Scientist: The site on this L-dopachrome isomerase, from a Verrucomicrobiota bacterium, is a mostly helical surface where nonpolar patches lie among charged side chains. How does a nanobody cover the patches while satisfying the charges?

The target is: MPYLLIRTNRQISEAEQSSLLAEASQIVATSLAKPEKYVMVGYEPTSALVFDSKPDPAVFLDLRSIGIPEPARKTIAGALAKCMVERLDVSADRVYLVMTDVPAKHWGQGETTFG

The starting nanobody is: EVQLVESGGGLVRAGGSLRLSCAASLRTSPNYRATMGWFRQDPGKEREFVAAILLKYGVTSYPDSVKGRFTISKDNARNAVYLQMNNLKPEDTAVYYCAVELRDLRRYEDKYYWGQGTQVTVSS

Colleague: Every structure and binding outcome here is computed rather than measured. Numbering runs sequentially along each chain, not by an antibody scheme. Substitutions are always in the binder, and each mutant is compared with the working design, the best so far.

Scientist: Would T to L at position 60, with Y to H at position 108, make the binder better?

Colleague: Probably not; it looks about the same, so neither is kept. Either residue at CDR2 position 60 only grazes target T30. In CDR3, H108 keeps tyrosine's hydrogen bond to the target S18 backbone and also bonds its side chain, but loses contact with target A22.

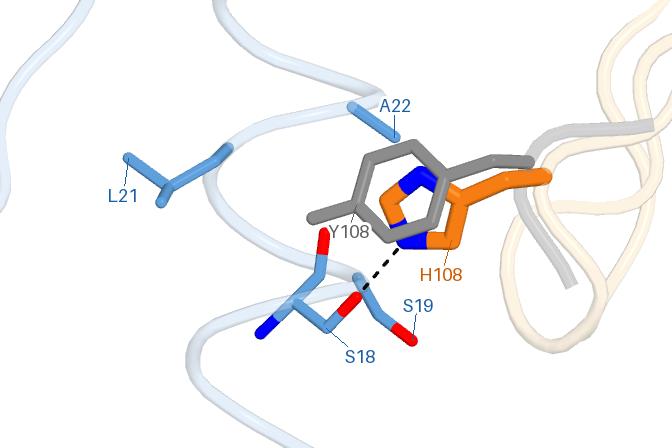
Y to H at position 108 near target S18, S19, L21 and A22, with the old side chain gray, the new orange and target residues blue. Dashes in these pictures mark polar contacts in a single prediction; the text goes by what most predictions agree on, which may be fewer bonds.

Scientist: Is R to T at position 107 bad news for binding?

Colleague: No, the prediction is good news, and T107 enters the working design. Neither residue at this CDR3 position touches the target steadily. Binder Y108 gains a hydrogen bond to the target A22 backbone, so the benefit may be indirect.

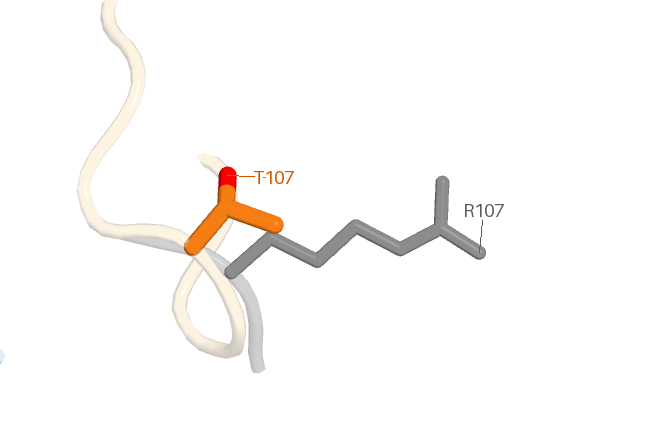
R to T at position 107, with no target residue close enough to draw.

Scientist: Which way does binding move with V to W at position 59 and R to W at position 103?

Colleague: Sharply downward in the prediction, with no reliable placement of the binder. V59 in CDR2 normally rests against target T30 and T75. R103 in CDR3 hydrogen-bonds to the target's A22 backbone, lies against its Q26 and forms a salt bridge with its E36. Tryptophan may be too bulky at either position.

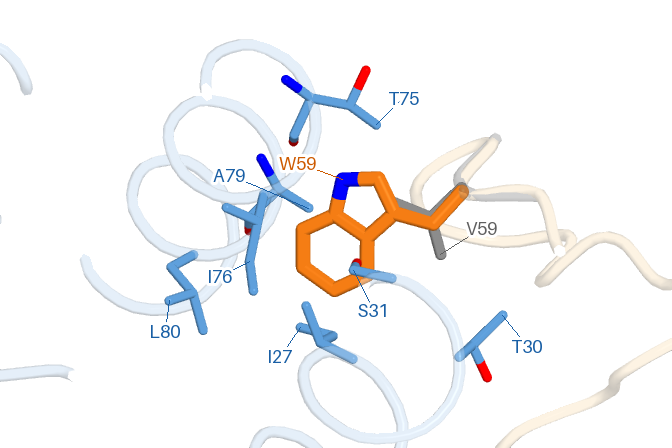
V to W at position 59, laid onto the earlier pose, near target I27, T30, S31, T75 and A79.

Scientist: Would P to W at position 30, with L to T at position 105, help?

Colleague: Probably not; it looks far worse, and its position on the target is uncertain. Binder P30 in CDR1 only brushes target R87, whereas L105 in CDR3 covers target S19, A22 and E23. Losing either proline's rigidity or leucine's nonpolar reach could matter.

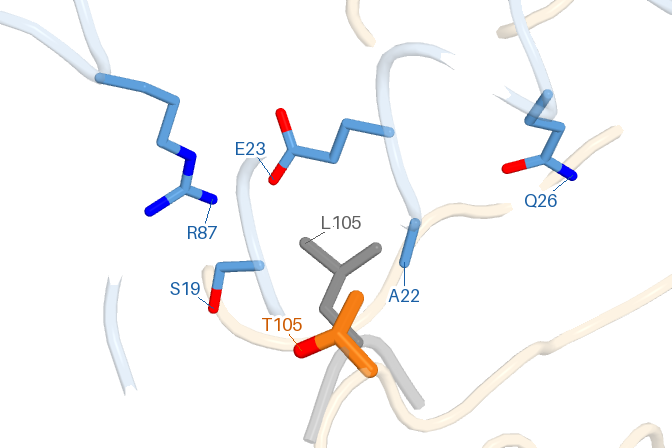
L to T at position 105, with target S19, A22, E23, Q26 and R87.

Scientist: Is V to I at position 59 bad news?

Colleague: Yes, predicted binding is worse. Isoleucine adds target I27, S31 and A79 to valine's contacts, but binder Y57 loses target C83 and binder S61 loses target T30. The extra bulk may displace its neighbors.

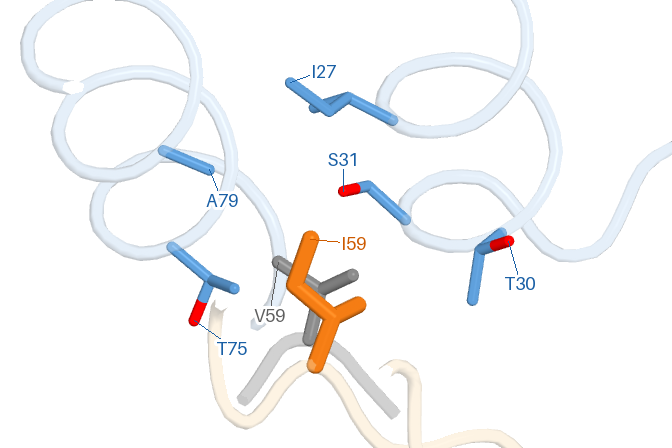
V to I at position 59, with target I27, T30, S31, T75 and A79.

Scientist: What direction does binding take with R to L at position 103?

Colleague: Steeply downward, as modelled. Leucine holds none of arginine's contacts, plausibly because its side chain offers neither charge nor hydrogen bonds. Binder R33 in CDR1 also trades its salt bridge with target E23 for contacts with target A22 and Q26.

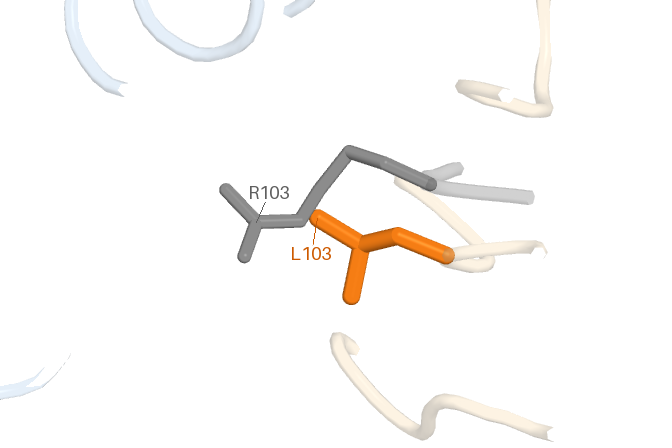
R to L at position 103, with the old binder laid onto the new pose and no target residue close enough to draw.

Scientist: Would R to N at position 103, with L to D at position 105, be an improvement?

Colleague: Probably not; it looks far worse. N103 hydrogen-bonds to target Q26 but loses target A22 and E36. D105 puts a negative charge beside target E23, probably repelling it, and binder R33 loses its salt bridge there.

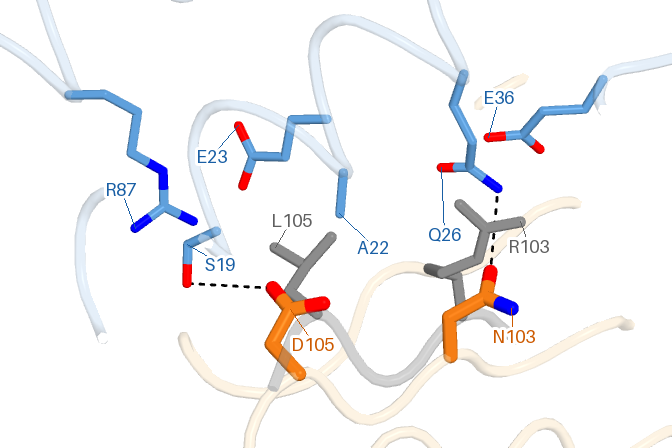
R to N at position 103 and L to D at position 105, near target S19, A22, E23, Q26 and E36.

Scientist: Does T to A at position 35 hurt?

Colleague: Yes, it is predicted to. T35 in CDR1 only skims target Q26, and alanine has no stable contact, while binder L54 gains target T30. These contacts don't explain the decline.

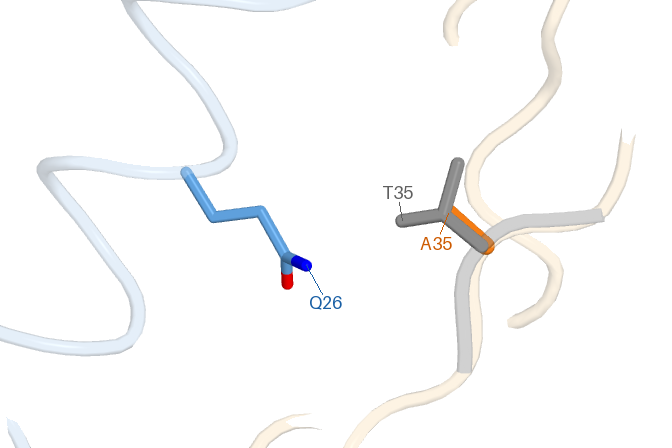
T to A at position 35, with target Q26.

Scientist: Which way do Y to D at position 57 and S to H at position 61 take binding?

Colleague: Far downward, by prediction, leaving no trustworthy bound arrangement. In CDR2, Y57 normally hydrogen-bonds to target E23 and nestles among target I27, A79, K82 and C83, while S61 touches target T30. Aspartate seems a poor replacement for that ring, though histidine may share the blame.

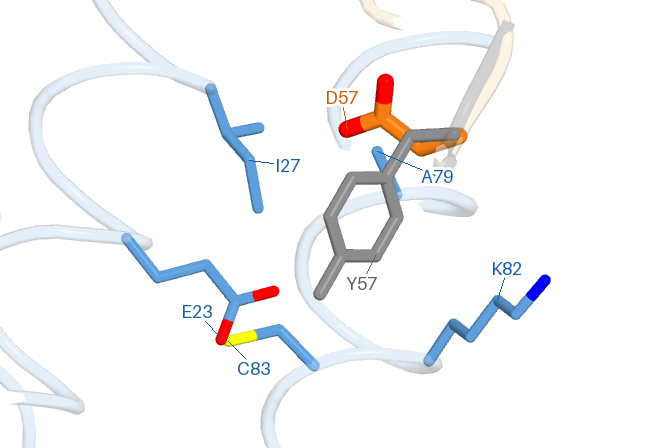
Y to D at position 57, laid onto the earlier pose, with target E23, I27, A79, K82 and C83.

Scientist: Would S to G at position 61, with Y to H at position 108, make it better?

Colleague: Probably, yes, and both join the working design. G61 only brushes target T30 and A33, while binder L54 gains target T30. H108 exchanges a hydrogen bond to the target A22 backbone for one to the target S18 side chain. The gain comes despite binder E101 nearing the like-charged target E36, and neither substitution can take sole credit.

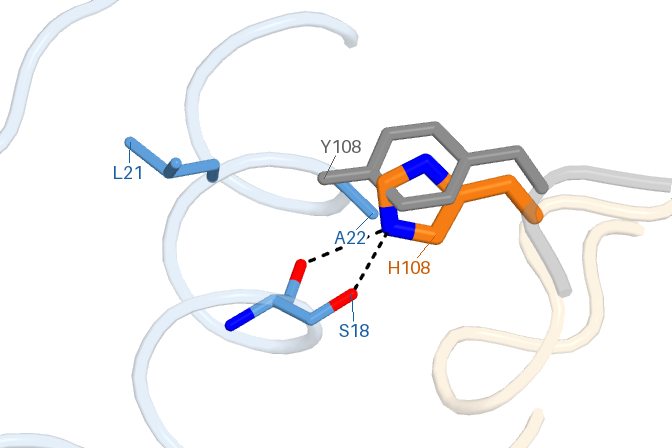
Y to H at position 108, with target S18, L21 and A22.

Scientist: Is G to S at position 61, with R to K at position 103, bad news?

Colleague: Yes, predicted binding is far worse. Serine makes the same faint contacts as glycine. Lysine keeps the salt bridge to target E36 but loses the target A22 backbone, and binder E101 and L105 lose hydrogen bonds to target Q26 and S19, respectively. Arginine's branched head may matter beyond its charge, although the reversion could contribute.

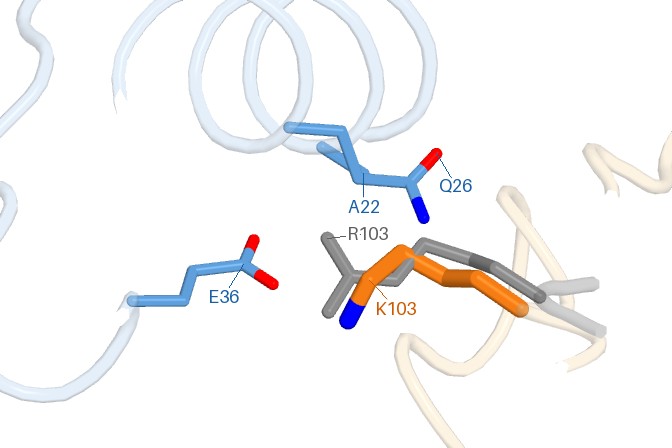
R to K at position 103, with target A22, Q26 and E36.

Scientist: Does K to Y at position 56 move binding up or down?

Colleague: Neither, in the prediction, so lysine stays. At this CDR2 position, tyrosine replaces a salt bridge to target E86 with a hydrogen bond and packing against target K82 and E86, apparently an even trade.

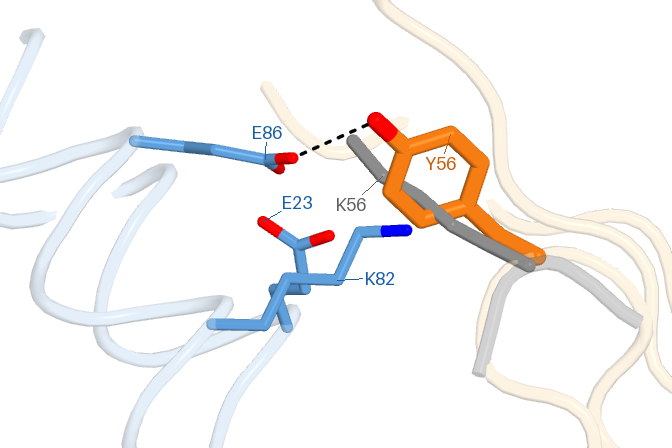
K to Y at position 56, with target E23, K82 and E86.

Scientist: Would S to D at position 29 help?

Colleague: Probably not; it looks unchanged and is set aside. Neither residue at this CDR1 position makes lasting contact with the target.

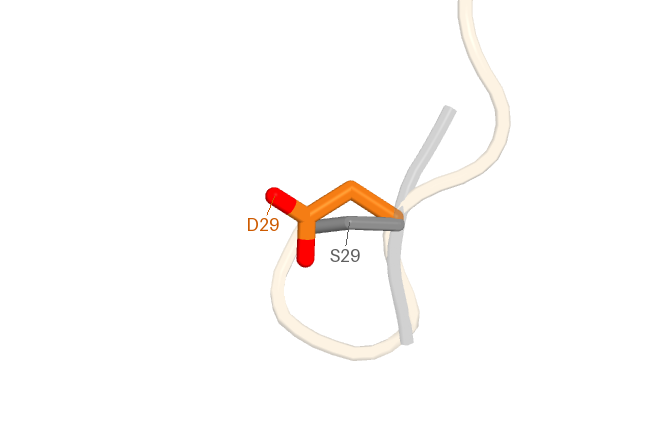
S to D at position 29, with no target residue close enough to draw.

Scientist: Is it bad news to combine K to Y at position 56 with V to I at position 59?

Colleague: Yes, modelled binding weakens. Y56 again meets target K82 and E86, while I59 spreads onto target S31 and A79. Since the tyrosine alone is neutral, isoleucine is the likely cause.

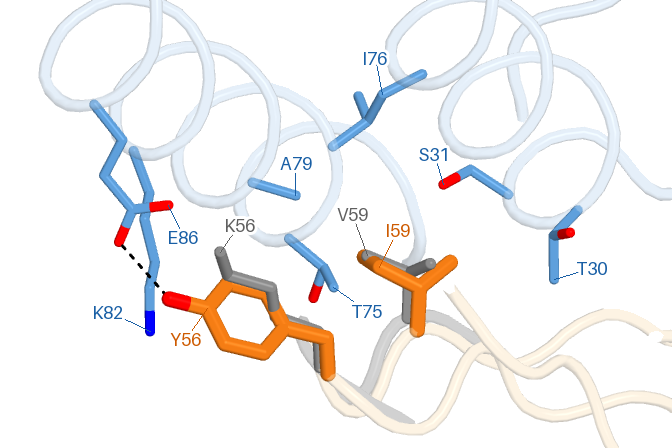
K to Y at position 56 and V to I at position 59, near target T30, S31, T75, A79, K82 and E86.

Scientist: Where does binding go with V to I at position 59 and R to L at position 103?

Colleague: It is predicted to fall sharply. I59 broadens its contacts and L103 lies against target A22 and Q26, but arginine's salt bridge and hydrogen bond vanish, as does the bond from binder E101 to target Q26. Nonpolar contact seems unable to replace them.

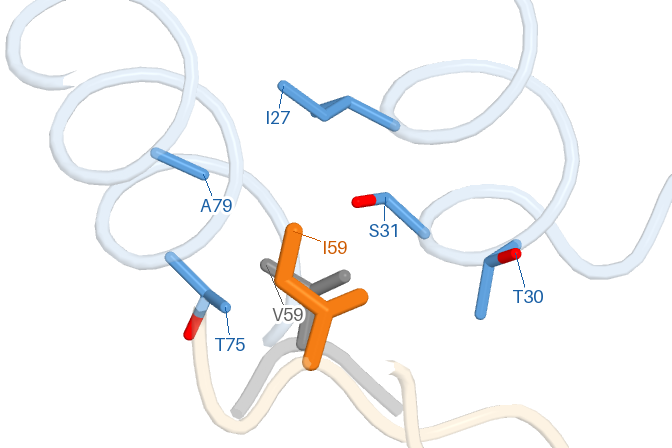
V to I at position 59, with target I27, T30, S31, T75 and A79.

Scientist: Would V to H at position 59, with L to V at position 105, improve the binder?

Colleague: Probably not; it looks far worse, with no dependable pose. Histidine may crowd valine's place at target T30 and T75, or the shorter V105 may cover target A22 and E23 poorly.

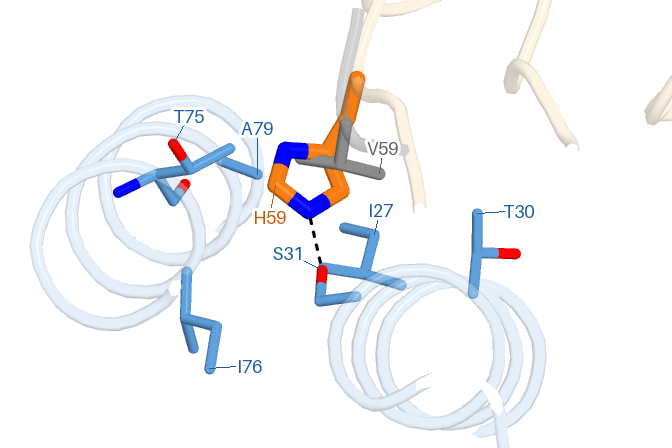
V to H at position 59, near target I27, T30, S31, T75 and A79.

Scientist: Is K to Y at position 56, with H to V at position 108, bad news?

Colleague: No, predicted binding improves, and both are kept. Y56 again replaces the salt bridge with packing and a hydrogen bond. V108 keeps target A22 but gives up the bonds to target S18, and binder L105 loses its packing against target S19. Tyrosine alone is neutral, which points to valine or the pairing, though the contacts don't explain the gain.

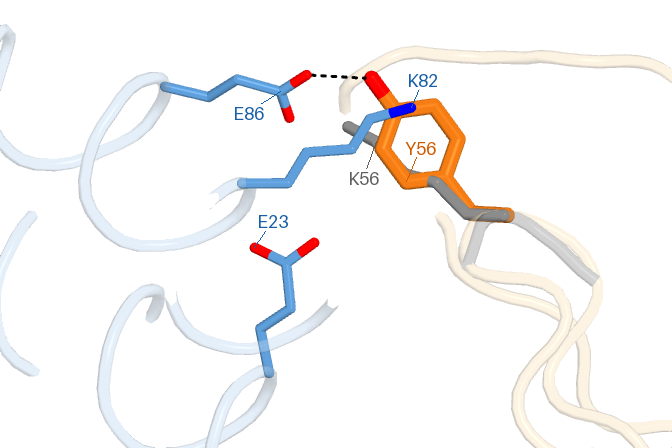
K to Y at position 56, with target E23, K82 and E86.

Scientist: Which design is best overall?

Colleague: That one, carrying Y56, G61, T107 and V108. It is predicted to bind far better than the start, with a confidently modelled interface.

Its sequence is: EVQLVESGGGLVRAGGSLRLSCAASLRTSPNYRATMGWFRQDPGKEREFVAAILLYYGVTGYPDSVKGRFTISKDNARNAVYLQMNNLKPEDTAVYYCAVELRDLRTVEDKYYWGQGTQVTVSS

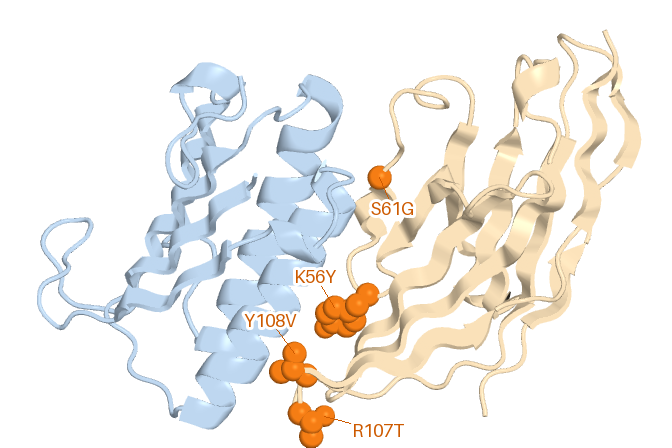
The final complex, with the target pale blue, the binder pale orange and side chains that differ from the start as orange spheres.

Scientist: What does this target want from a binder?

Colleague: The predictions most clearly favor arginine at position 103, linking target A22, Q26 and E36, and a compact valine at 59 against target T30 and T75. Binder Y57 and L105 supply aromatic and nonpolar packing, though the evidence for them comes from paired substitutions. Binder R33, L54 and E101 also carry the interface but are untested.

The favored design keeps T35 and has threonine at 107, with glycine at 61 and valine at 108 each arriving alongside another substitution. Position 56 accepts lysine or tyrosine facing target E86. The predictions argue against replacing R103, enlarging V59 even when that adds contact, and, more tentatively, placing acidic side chains near target E23.